# Side-chain edits in an antibody Fv directed at a clostridial nucleotidyltransferase domain

A largely helical surface rich in lysine, arginine and asparagine poses an awkward chemical problem. Its polar groups are well hydrated and many of its side chains are flexible, so a binder must compensate for the water it displaces and the motion it restricts. The site considered here is such a surface, on a nucleotidyltransferase domain-containing protein from Clostridia.

Target sequence: MSLNNLDLNDSQRKALYQLKKRINNKYSIVETLVFGSVARNEAEIGSDLDVLVLTNKGMSHKEKHEIYALVTEVNLEYNTNLSVLIVDKVGWESGLYSVLPIKDEIKRDGVRF

Starting Fv: VH: QVQLVQSGAEVKKPGASVKVSCKASGYTFTSYEIHWVRQAPGQGLEYMGWIRPYNGDTNYAQKFQGRVTMTRDTSISTVYMEVRRLRSDDTAVYYCATPEGDTDVWGQGTLVTVSS VL: DIVMTQSPSSLSASVGDRVTITCRASQNINNELHWYQHEPGKAPKLLIYAASLLAGGVTSRFSGSGSGTDFTLTISTLQPEDFATYYCLQGFSQIYTFGGGTKVDIK

Predicted structure:
């Protein structure tokens, strides 16, 4: 499954690429995935474009805030509604998220990019 | 307007070092990686490595590991690329580039000639 | 190291022809493939990024397709200014690699 299989416009595809690049300039990323209604091809007009950002190491509140600021910048530049969930590799595999329903959803439906 | 301006051409002897500068303007310097690429006469493009201006992290292609050092000075929005122990086959045009926006911006190139 | 095999290494074509250039990665690189145009004496120019996204300021005669290991750059109607060498670049691994290039000569 690739982004080509999702119903995304050019602005959304550019926004996803730009977000990944800008985060990667500051932090080590393990993976980025689209999830939620867009990944299931069930999105409606105005739906968020949900993105998991999986990082190599845990992030402070300040570091996450910097990523949220990047998301805001990209959304303004490309007129998109990206929404991010930021989780480190340990938290995803064996921490809090390892037992939450959202992990099962993303494993089932998530689209890497 | 986004620009990358590189230092001027250099002529070096084998065994010497060269340090090329790349000054960025027109965008937030710490927001994007700076990549270095070279092209020897009659050859294709060759990727050398990258630097993250935000924190100074670098990574070099295996061929250049141990001979190339990249640094940055955020106070003047400038990156530097140094090649040590120059050989005649290091003669090339060296480019810096940054992927700003939905395109990228390249420096004008710096010719480094290595000859005895 | 991810090896990028680009073909053909050169071609000759007439103005108005449809030109297709391919690039094959030695492993899956998702959509992290970029296409560049390079003229001697100038810096390389980004044409297509992330396999299929047209770079800003680039004519829509250029298009890209593919994912995984096999990628294609297409010039729909070759123009005199398209005489150049074209390179693919993978941006998937920590260290990027260029393909060997395709020289397009206009006849």
């Amino acid at each position: 499954m690739s982004l080509n299989n999702l119903d995304l416009n050019d602005s959304q595809r550019k926004a996803l690429y730009q977000l990944k690049k800008r985060i990667n300039n500051k932090y080590s990323i393990v993976e980025t995935l689209v999830f939620g209604s867009v990944a299931r091809n069930e999105a409606e007009i105005g739906s968020d474009l949900d993105v998991l950002v999986l990082t190599n190491k845990g992030m402070s509140h300040k570091e996450k805030h910097e990523i949220y600021a990047l998301v805001t910048e990209v959304n303004l530049e490309y007129n998109t509604n990206l929404s991010v969930l930021i989780v480190d590799k340990v938290g995803w595999e064996s921490g809090l998220y390892s037992v939450l329903p959202i992990k099962d959803e993303i494993k089932r439906d998530g689209v890497r990019f | 307007q986004v620009q990358l301006v590189q230092s001027g051409a250099e002529v070096k002897k084998p065994g010497a070092s060269v340090k090329v500068s790349c000054k960025a303007s027109g965008y937030t310097f710490t927001s994007y990686e700076i990549h270095w690429v070279r092209q020897a006469p009659g050859q294709g493009l060759e990727y050398m490595g990258w630097i993250r201006p935000y924190n100074g992290d670098t990574n070099y292609a295996q061929k250049f590991q141990g001979r190339v050092t990249m640094t940055r000075d955020t106070s003047i929005s400038t990156v530097y690329m140094e090649v040590r122990r120059l050989r005649s086959d290091d003669t090339a045009v060296y480019y810096c580039a940054t992927p700003e926006g939905d395109t990228d911006v390249w420096g004008q190139g710096t010719l480094v000639t290595v000859s005895s | 190291d991810i090896v990028m095999t680009q073909s053909p290494s050169s071609l000759s074509a007439s103005v108005g022809d449809r030109v297709t250039i391919t690039c094959r990665a030695s492993q899956n690189i998702n959509n992290e493939l970029h296409w560049y145009q390079h003229e001697p004496g100038k810096a390389p120019k980004l044409l297509i990024y992330a396999a299929s996204l047209l770079a800003g300021g680039v004519t829509s005669r250029f298009s890209g397709s593919g994912s995984g290991t096999d990628f294609t750059l297409t010039i729909s109607t070759l123009q005199p200014e398209d005489f150049a060498t074209y390179y693919c670049l993978q941006g998937f691994s920590q260290i990027y690699t260029f393909g060997g290039g395709t020289k397009v000569d206009i006849k």

All structures and outcomes below come from computation, and none from experimental measurement. Binder residues are marked HC for the heavy chain or LC for the light chain, and numbering runs sequentially along each chain shown. Each variant is compared with its parent, the best design up to that point.

## HC R52->V

HC R52->V ranks worse than the parent, which is the starting design. The edit replaces a long, cationic hydrogen-bond donor in CDR-H2 with a short, branched hydrocarbon. Neither design is placed reliably on the target, so no particular contact accounts for the decline.

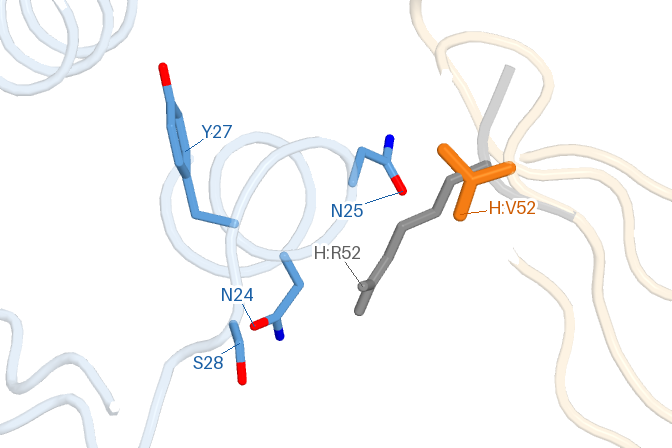
HC R52->V is shown with the old side chain in gray, the new one in orange, and target N24, N25, Y27 and S28 in blue. The close-ups each come from a single predicted structure, whose polar contacts are dashed; a bond that most other predictions lack is treated as absent in the text.

## HC Y54->S

The variant with HC Y54->S, also in CDR-H2, ranks worse. Serine keeps a hydroxyl but gives up the aromatic ring. Losing that broad surface may matter, although the binding geometry remains too uncertain to tell.

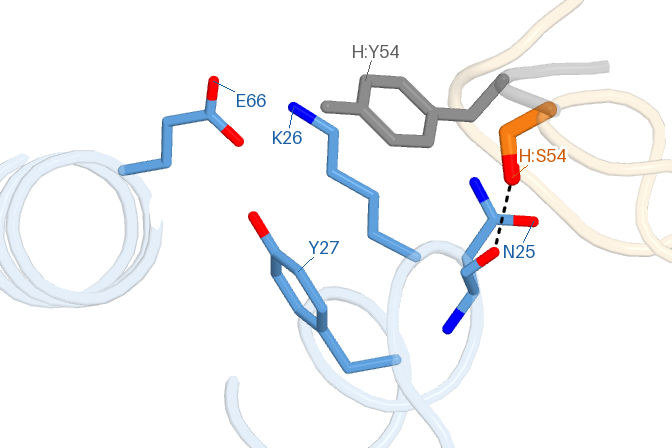
HC Y54->S is shown with target N25, K26, Y27 and E66.

## HC S31->G

With HC S31->G in CDR-H1, the design ranks worse. Glycine removes a small polar side chain and allows the backbone more freedom. A looser loop is a possible cause, but there is no dependable model of the complex to support it.

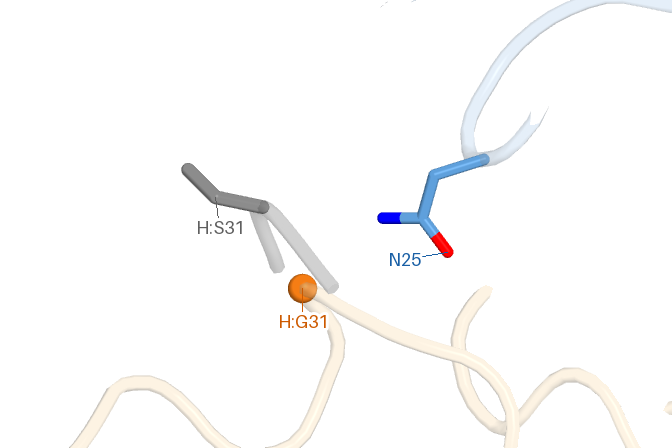
HC S31->G is shown beside target N25.

## HC R52->S + LC L53->G

The pair HC R52->S + LC L53->G ranks worse. It removes a positive charge from CDR-H2 and a hydrophobic side chain from CDR-L2. The placement of the Fv stays unresolved, and the effects of the two edits cannot be separated.

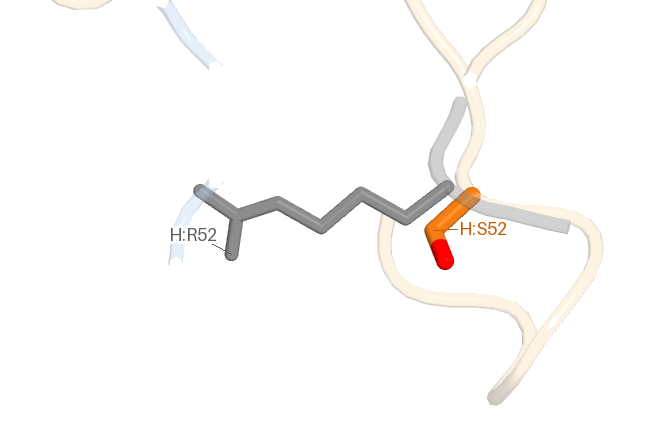
HC R52->S is shown with the old binder laid onto the new pose and no target residue close enough to draw.

## HC R52->P

HC R52->P ranks worse, leaving the starting design as the parent. Proline removes both the charge and the backbone NH, and may constrain CDR-H2 unfavorably. Contacts offer no explanation, since neither design has a well-defined position on the target.

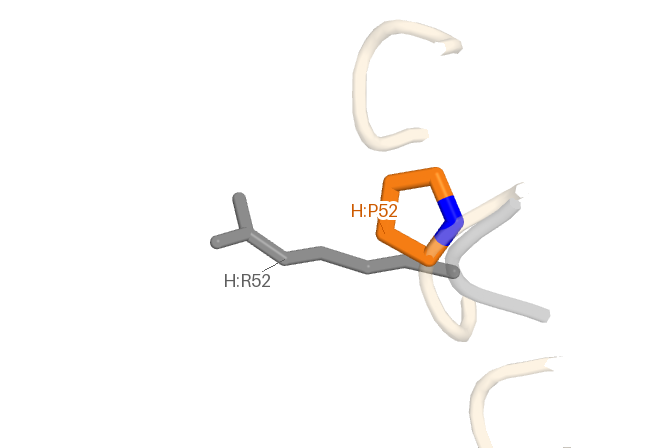
HC R52->P is shown with the old binder overlaid on the new pose, without any target residue in drawing range.

## HC E33->M

HC E33->M in CDR-H1 ranks far better, and the Fv now adopts a credible pose. HC M33 hydrogen-bonds through its backbone to target N25 and also rests against that residue. Glutamate has the same backbone, so the gain presumably originates in the side chain: flexible, neutral methionine can fit against the target without the cost of burying a carboxylate. This variant becomes the parent.

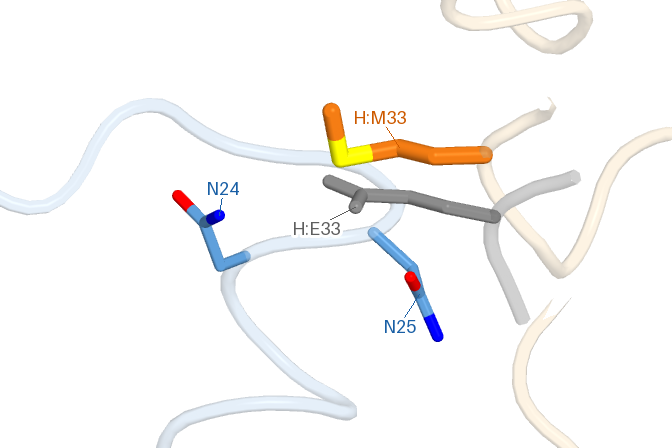
HC E33->M is shown with target N24 and N25.

## LC E32->D

The CDR-L1 edit LC E32->D ranks better. The glutamate forms salt bridges with target K20 and K21, whereas the aspartate pairs only with K20 in this model, so the contacts alone do not explain the gain. The shorter acid may supply the same complementary charge with less flexibility to lose. LC D32 is carried forward alongside HC M33.

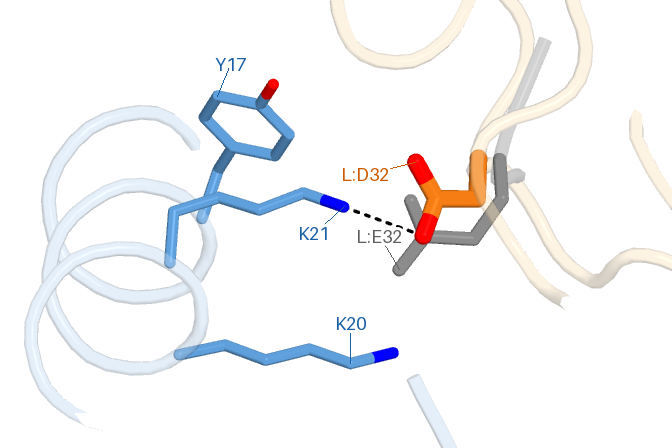
LC E32->D is shown with target Y17, K20 and K21.

## LC H34->M

LC H34->M ranks about level with the parent and is not retained. The CDR-L1 histidine lies against target Y17, while methionine only grazes it. Close contact from this position therefore appears dispensable, at least when the rest of the parent is unchanged.

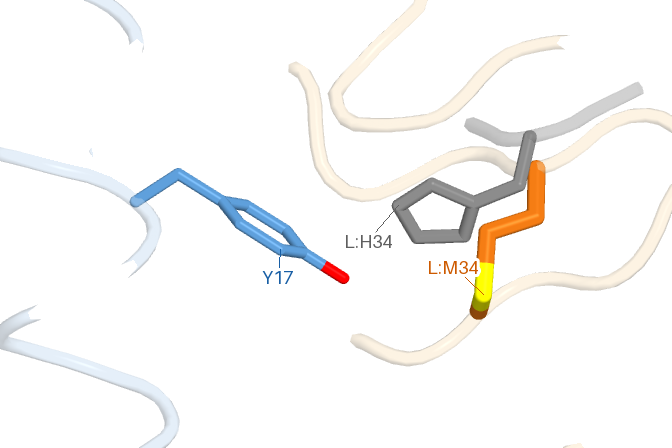
LC H34->M is shown beside target Y17.

## HC Y54->D + HC G101->S

Together, HC Y54->D + HC G101->S rank far worse. HC Y54 lies against target K26, which the aspartate scarcely reaches despite its opposite charge. In CDR-H3, HC S101 keeps the backbone hydrogen bond that glycine makes to target Q18. Elsewhere, HC R52 loses a hydrogen bond to target N24, and HC D102 no longer packs against target Y78. Loss of the ring is a plausible cause, consistent with HC Y54->S, but replacing glycine could also strain CDR-H3.

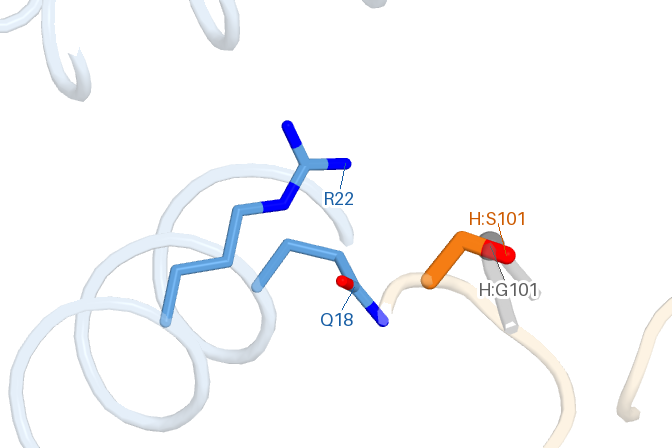
HC G101->S is shown with target Q18 and R22.

## HC T30->H + HC R52->K

The variant carrying HC T30->H + HC R52->K ranks worse. In CDR-H1, the threonine's marginal contact with target K26 gives way to a backbone hydrogen bond from HC H30 to target N25. HC D102 gains a salt bridge with target K14 and loses its packing against target Y78.

HC R52 hydrogen-bonds to the backbones of target N24 and Y27 and to the N24 side chain, while lying across target N25 and K26. Lysine keeps only the N24 backbone bond and the N25 packing. Its ammonium group probably cannot replace the broad array of donors on a guanidinium, although neither edit is isolated here.

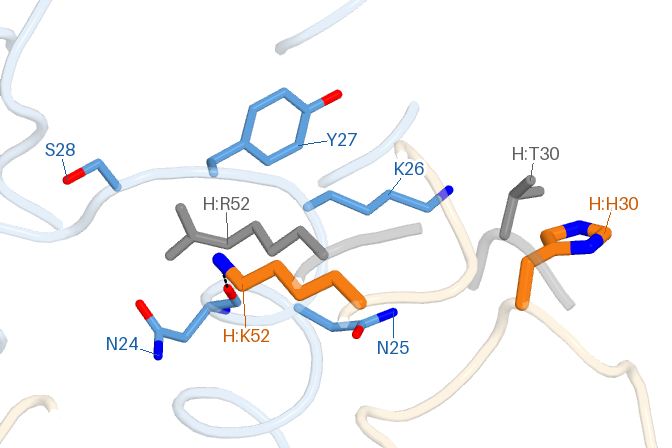
HC T30->H + HC R52->K are shown with target N24, N25, K26, Y27 and S28.

## HC T103->L

HC T103->L leaves the ranking essentially unchanged, and the parent stays. Neither residue at this CDR-H3 position makes persistent contact with the target. Elsewhere, HC Y54 gains a hydrogen bond to target E66, HC D102 shifts its packing from target Y78 to Q18, and HC G101 loses its backbone bond to target Q18. These indirect changes may roughly cancel.

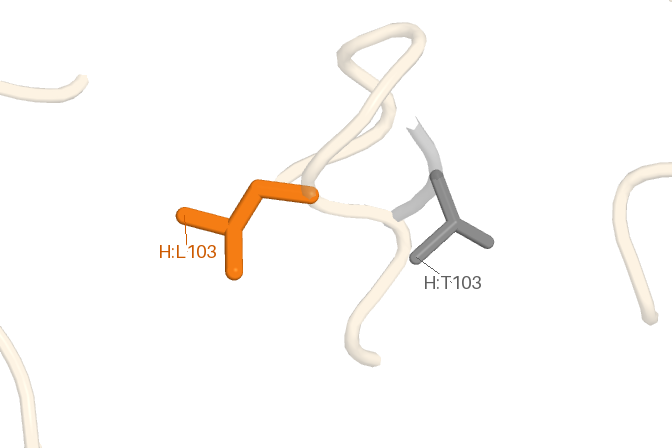
HC T103->L is shown with no target residue near enough to draw.

## LC N31->E + LC Y49->S

LC N31->E + LC Y49->S ranks far worse. In CDR-L1, the asparagine only brushes target L3 and F113, whereas glutamate hydrogen-bonds to target S2 and sits against target N4. The framework residue LC Y49 packs against target Y17, but serine makes no lasting contact, and LC H34 loses its packing there too. Disrupted packing around target Y17 likely outweighs the new peripheral contacts, though the added charge could share responsibility.

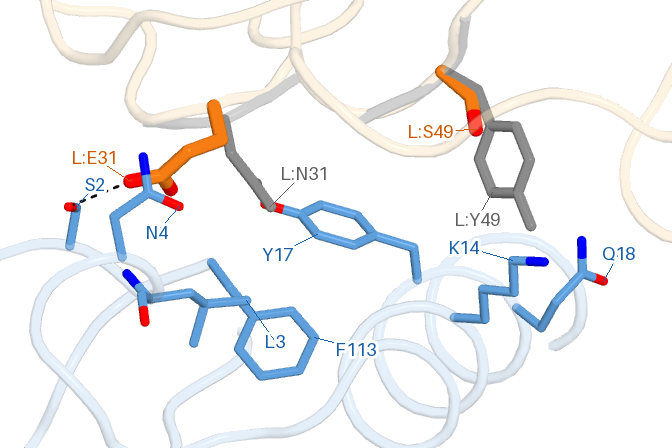
LC N31->E + LC Y49->S are shown with target residues including S2, L3, N4, Y17 and F113.

## HC S31->W

With HC S31->W, the design ranks worse. Tryptophan preserves the backbone hydrogen bond to target N25 and adds packing against target K26, E66 and L70, so lost contacts do not account for the result. The bulky indole may crowd the loop or shield charged groups from water. Since glycine also ranks worse in the starting background, a small polar side chain seems to suit this position.

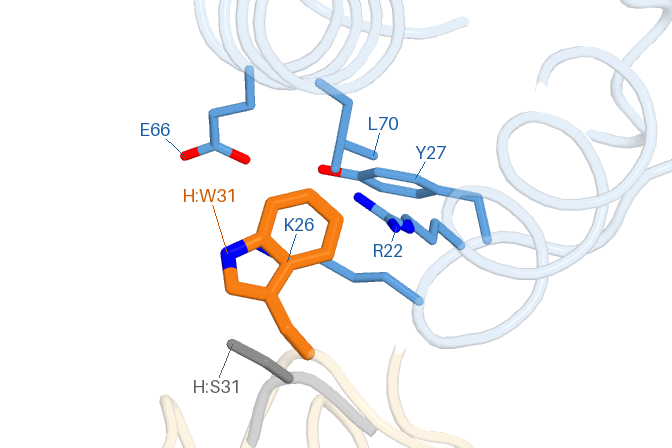
HC S31->W is shown with target R22, K26, Y27, E66 and L70.

## HC Y32->L

HC Y32->L ranks about the same as the parent and is not adopted. The CDR-H1 tyrosine rests against target N25, while leucine makes only a glancing contact. The ring appears to contribute little, perhaps because HC M33 and HC R52 also engage that asparagine.

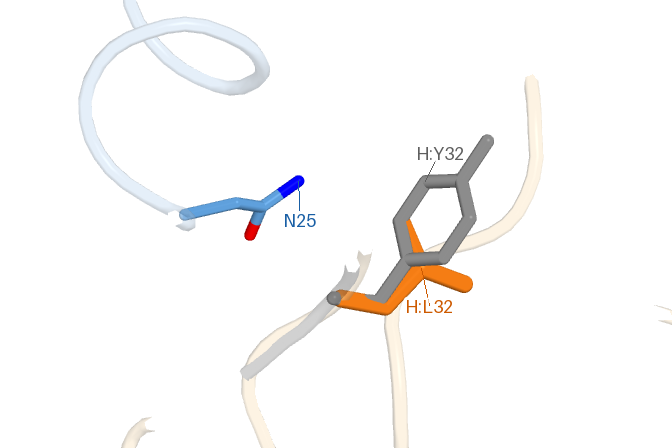
HC Y32->L is shown beside target N25.

## HC R52->P with HC M33 and LC D32

Applied to the current parent, HC R52->P ranks far worse. The arginine's hydrogen bonds to target N24 and Y27 and its packing along target N25 and K26 give way to a complex that can no longer be modelled reliably. Proline cannot donate those bonds and may also distort the loop. Every variant replacing this arginine ranks below its parent, which suggests a need for both its reach and its donors.

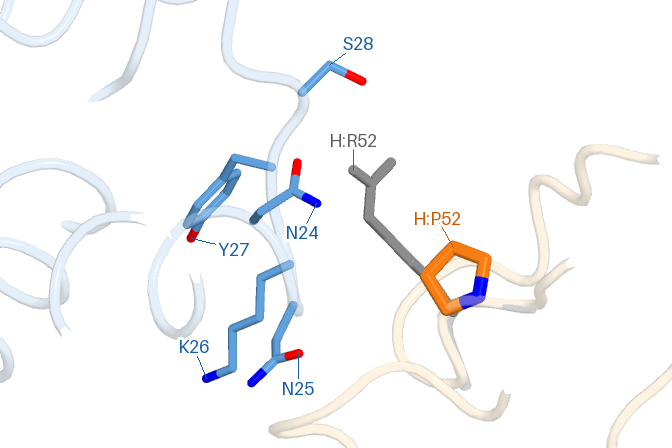
HC R52->P is shown with the variant laid onto the earlier design's pose, beside target N24, N25, K26, Y27 and S28.

## HC T103->L + LC L53->F

The combination HC T103->L + LC L53->F ranks better, and both edits enter the parent. HC L103 again has no stable target contact. LC F53 retains the leucine's packing against target R13 and K14 and extends it to target D10. Meanwhile, HC D102 exchanges its hydrogen bond and packing with target Y78 for a salt bridge with target R22, and HC G101 loses its backbone bond to target Q18.

Because HC T103->L alone is neutral on the same parent, the gain probably depends on the phenylalanine, by itself or in concert with HC L103. Its flat ring may suit the aliphatic stems of the target's charged side chains.

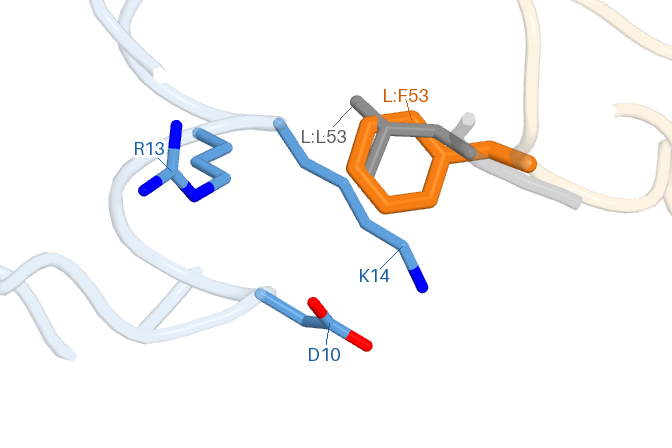
LC L53->F is shown with target D10, R13 and K14.

## HC M33->Y

HC M33->Y ranks far worse and is discarded. Methionine provides packing and a backbone hydrogen bond at target N25, whereas the tyrosine variant has no trustworthy placement. A rigid, bulky ring may not fit the space that a flexible thioether occupies. Taken with the starting glutamate, this suggests that both shape and charge matter here.

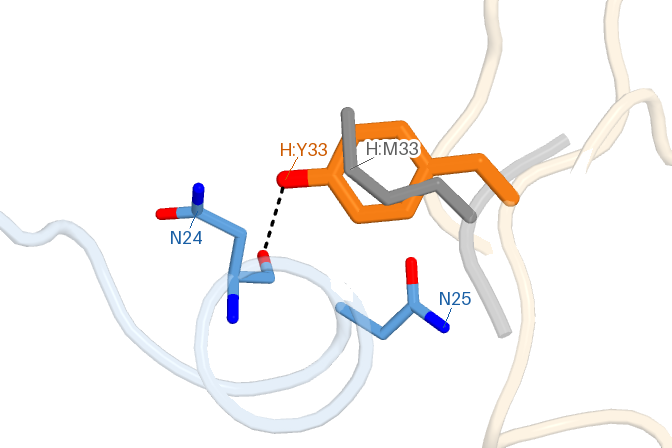
HC M33->Y is shown with target N24 and N25.

## HC E33->M + HC T103->L + LC E32->D + LC L53->F

The best design overall carries these four edits. It ranks far better than the starting Fv, and its interface is predicted with confidence.

Final Fv: VH: QVQLVQSGAEVKKPGASVKVSCKASGYTFTSYMIHWVRQAPGQGLEYMGWIRPYNGDTNYAQKFQGRVTMTRDTSISTVYMEVRRLRSDDTAVYYCATPEGDLDVWGQGTLVTVSS VL: DIVMTQSPSSLSASVGDRVTITCRASQNINNDLHWYQHEPGKAPKLLIYAASFLAGGVTSRFSGSGSGTDFTLTISTLQPEDFATYYCLQGFSQIYTFGGGTKVDIK

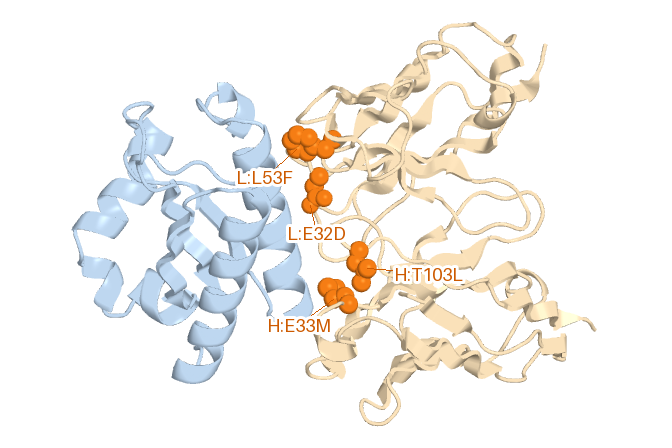
The whole final complex is shown with the target in pale blue, the binder in pale orange, and side chains that differ from the start as orange spheres.

## What the predictions favor at this site

Around target N24 to Y27, the predictions favor a flexible, uncharged side chain at HC 33, arginine at HC 52 and an aromatic ring at HC 54. In the final model, HC M33 covers target N25, HC R52 hydrogen-bonds to target N24 and lies along N25 to Y27, and HC Y54 meets target K26 and Y27. The evidence is strongest for the methionine and the arginine.

Along the target helix, the modelled interface combines packing with complementary charge. LC H34, LC Y49 and LC A50 surround target Y17, and the aromatic LC F53 spans target D10, R13 and K14. A short acid is favored at LC 32, which in the final model pairs with target K21 instead of K20. That lysine also forms a salt bridge with HC E100 and hydrogen bonds with LC Y96 and the LC G91 backbone, while HC D102 pairs with target R22. These CDR3 positions are not tested by edits.

For predicted binding, the changes to avoid are glutamate or tyrosine at HC 33, replacement of HC R52, and glycine or tryptophan at HC 31. Removing the ring at HC 54 is also disfavored, as is probably removing the one at LC 49. Added contacts do not ensure a better rank: the predictions favor side chains that fit closely against this polar surface, with acids placed where they can reach its lysines and arginines.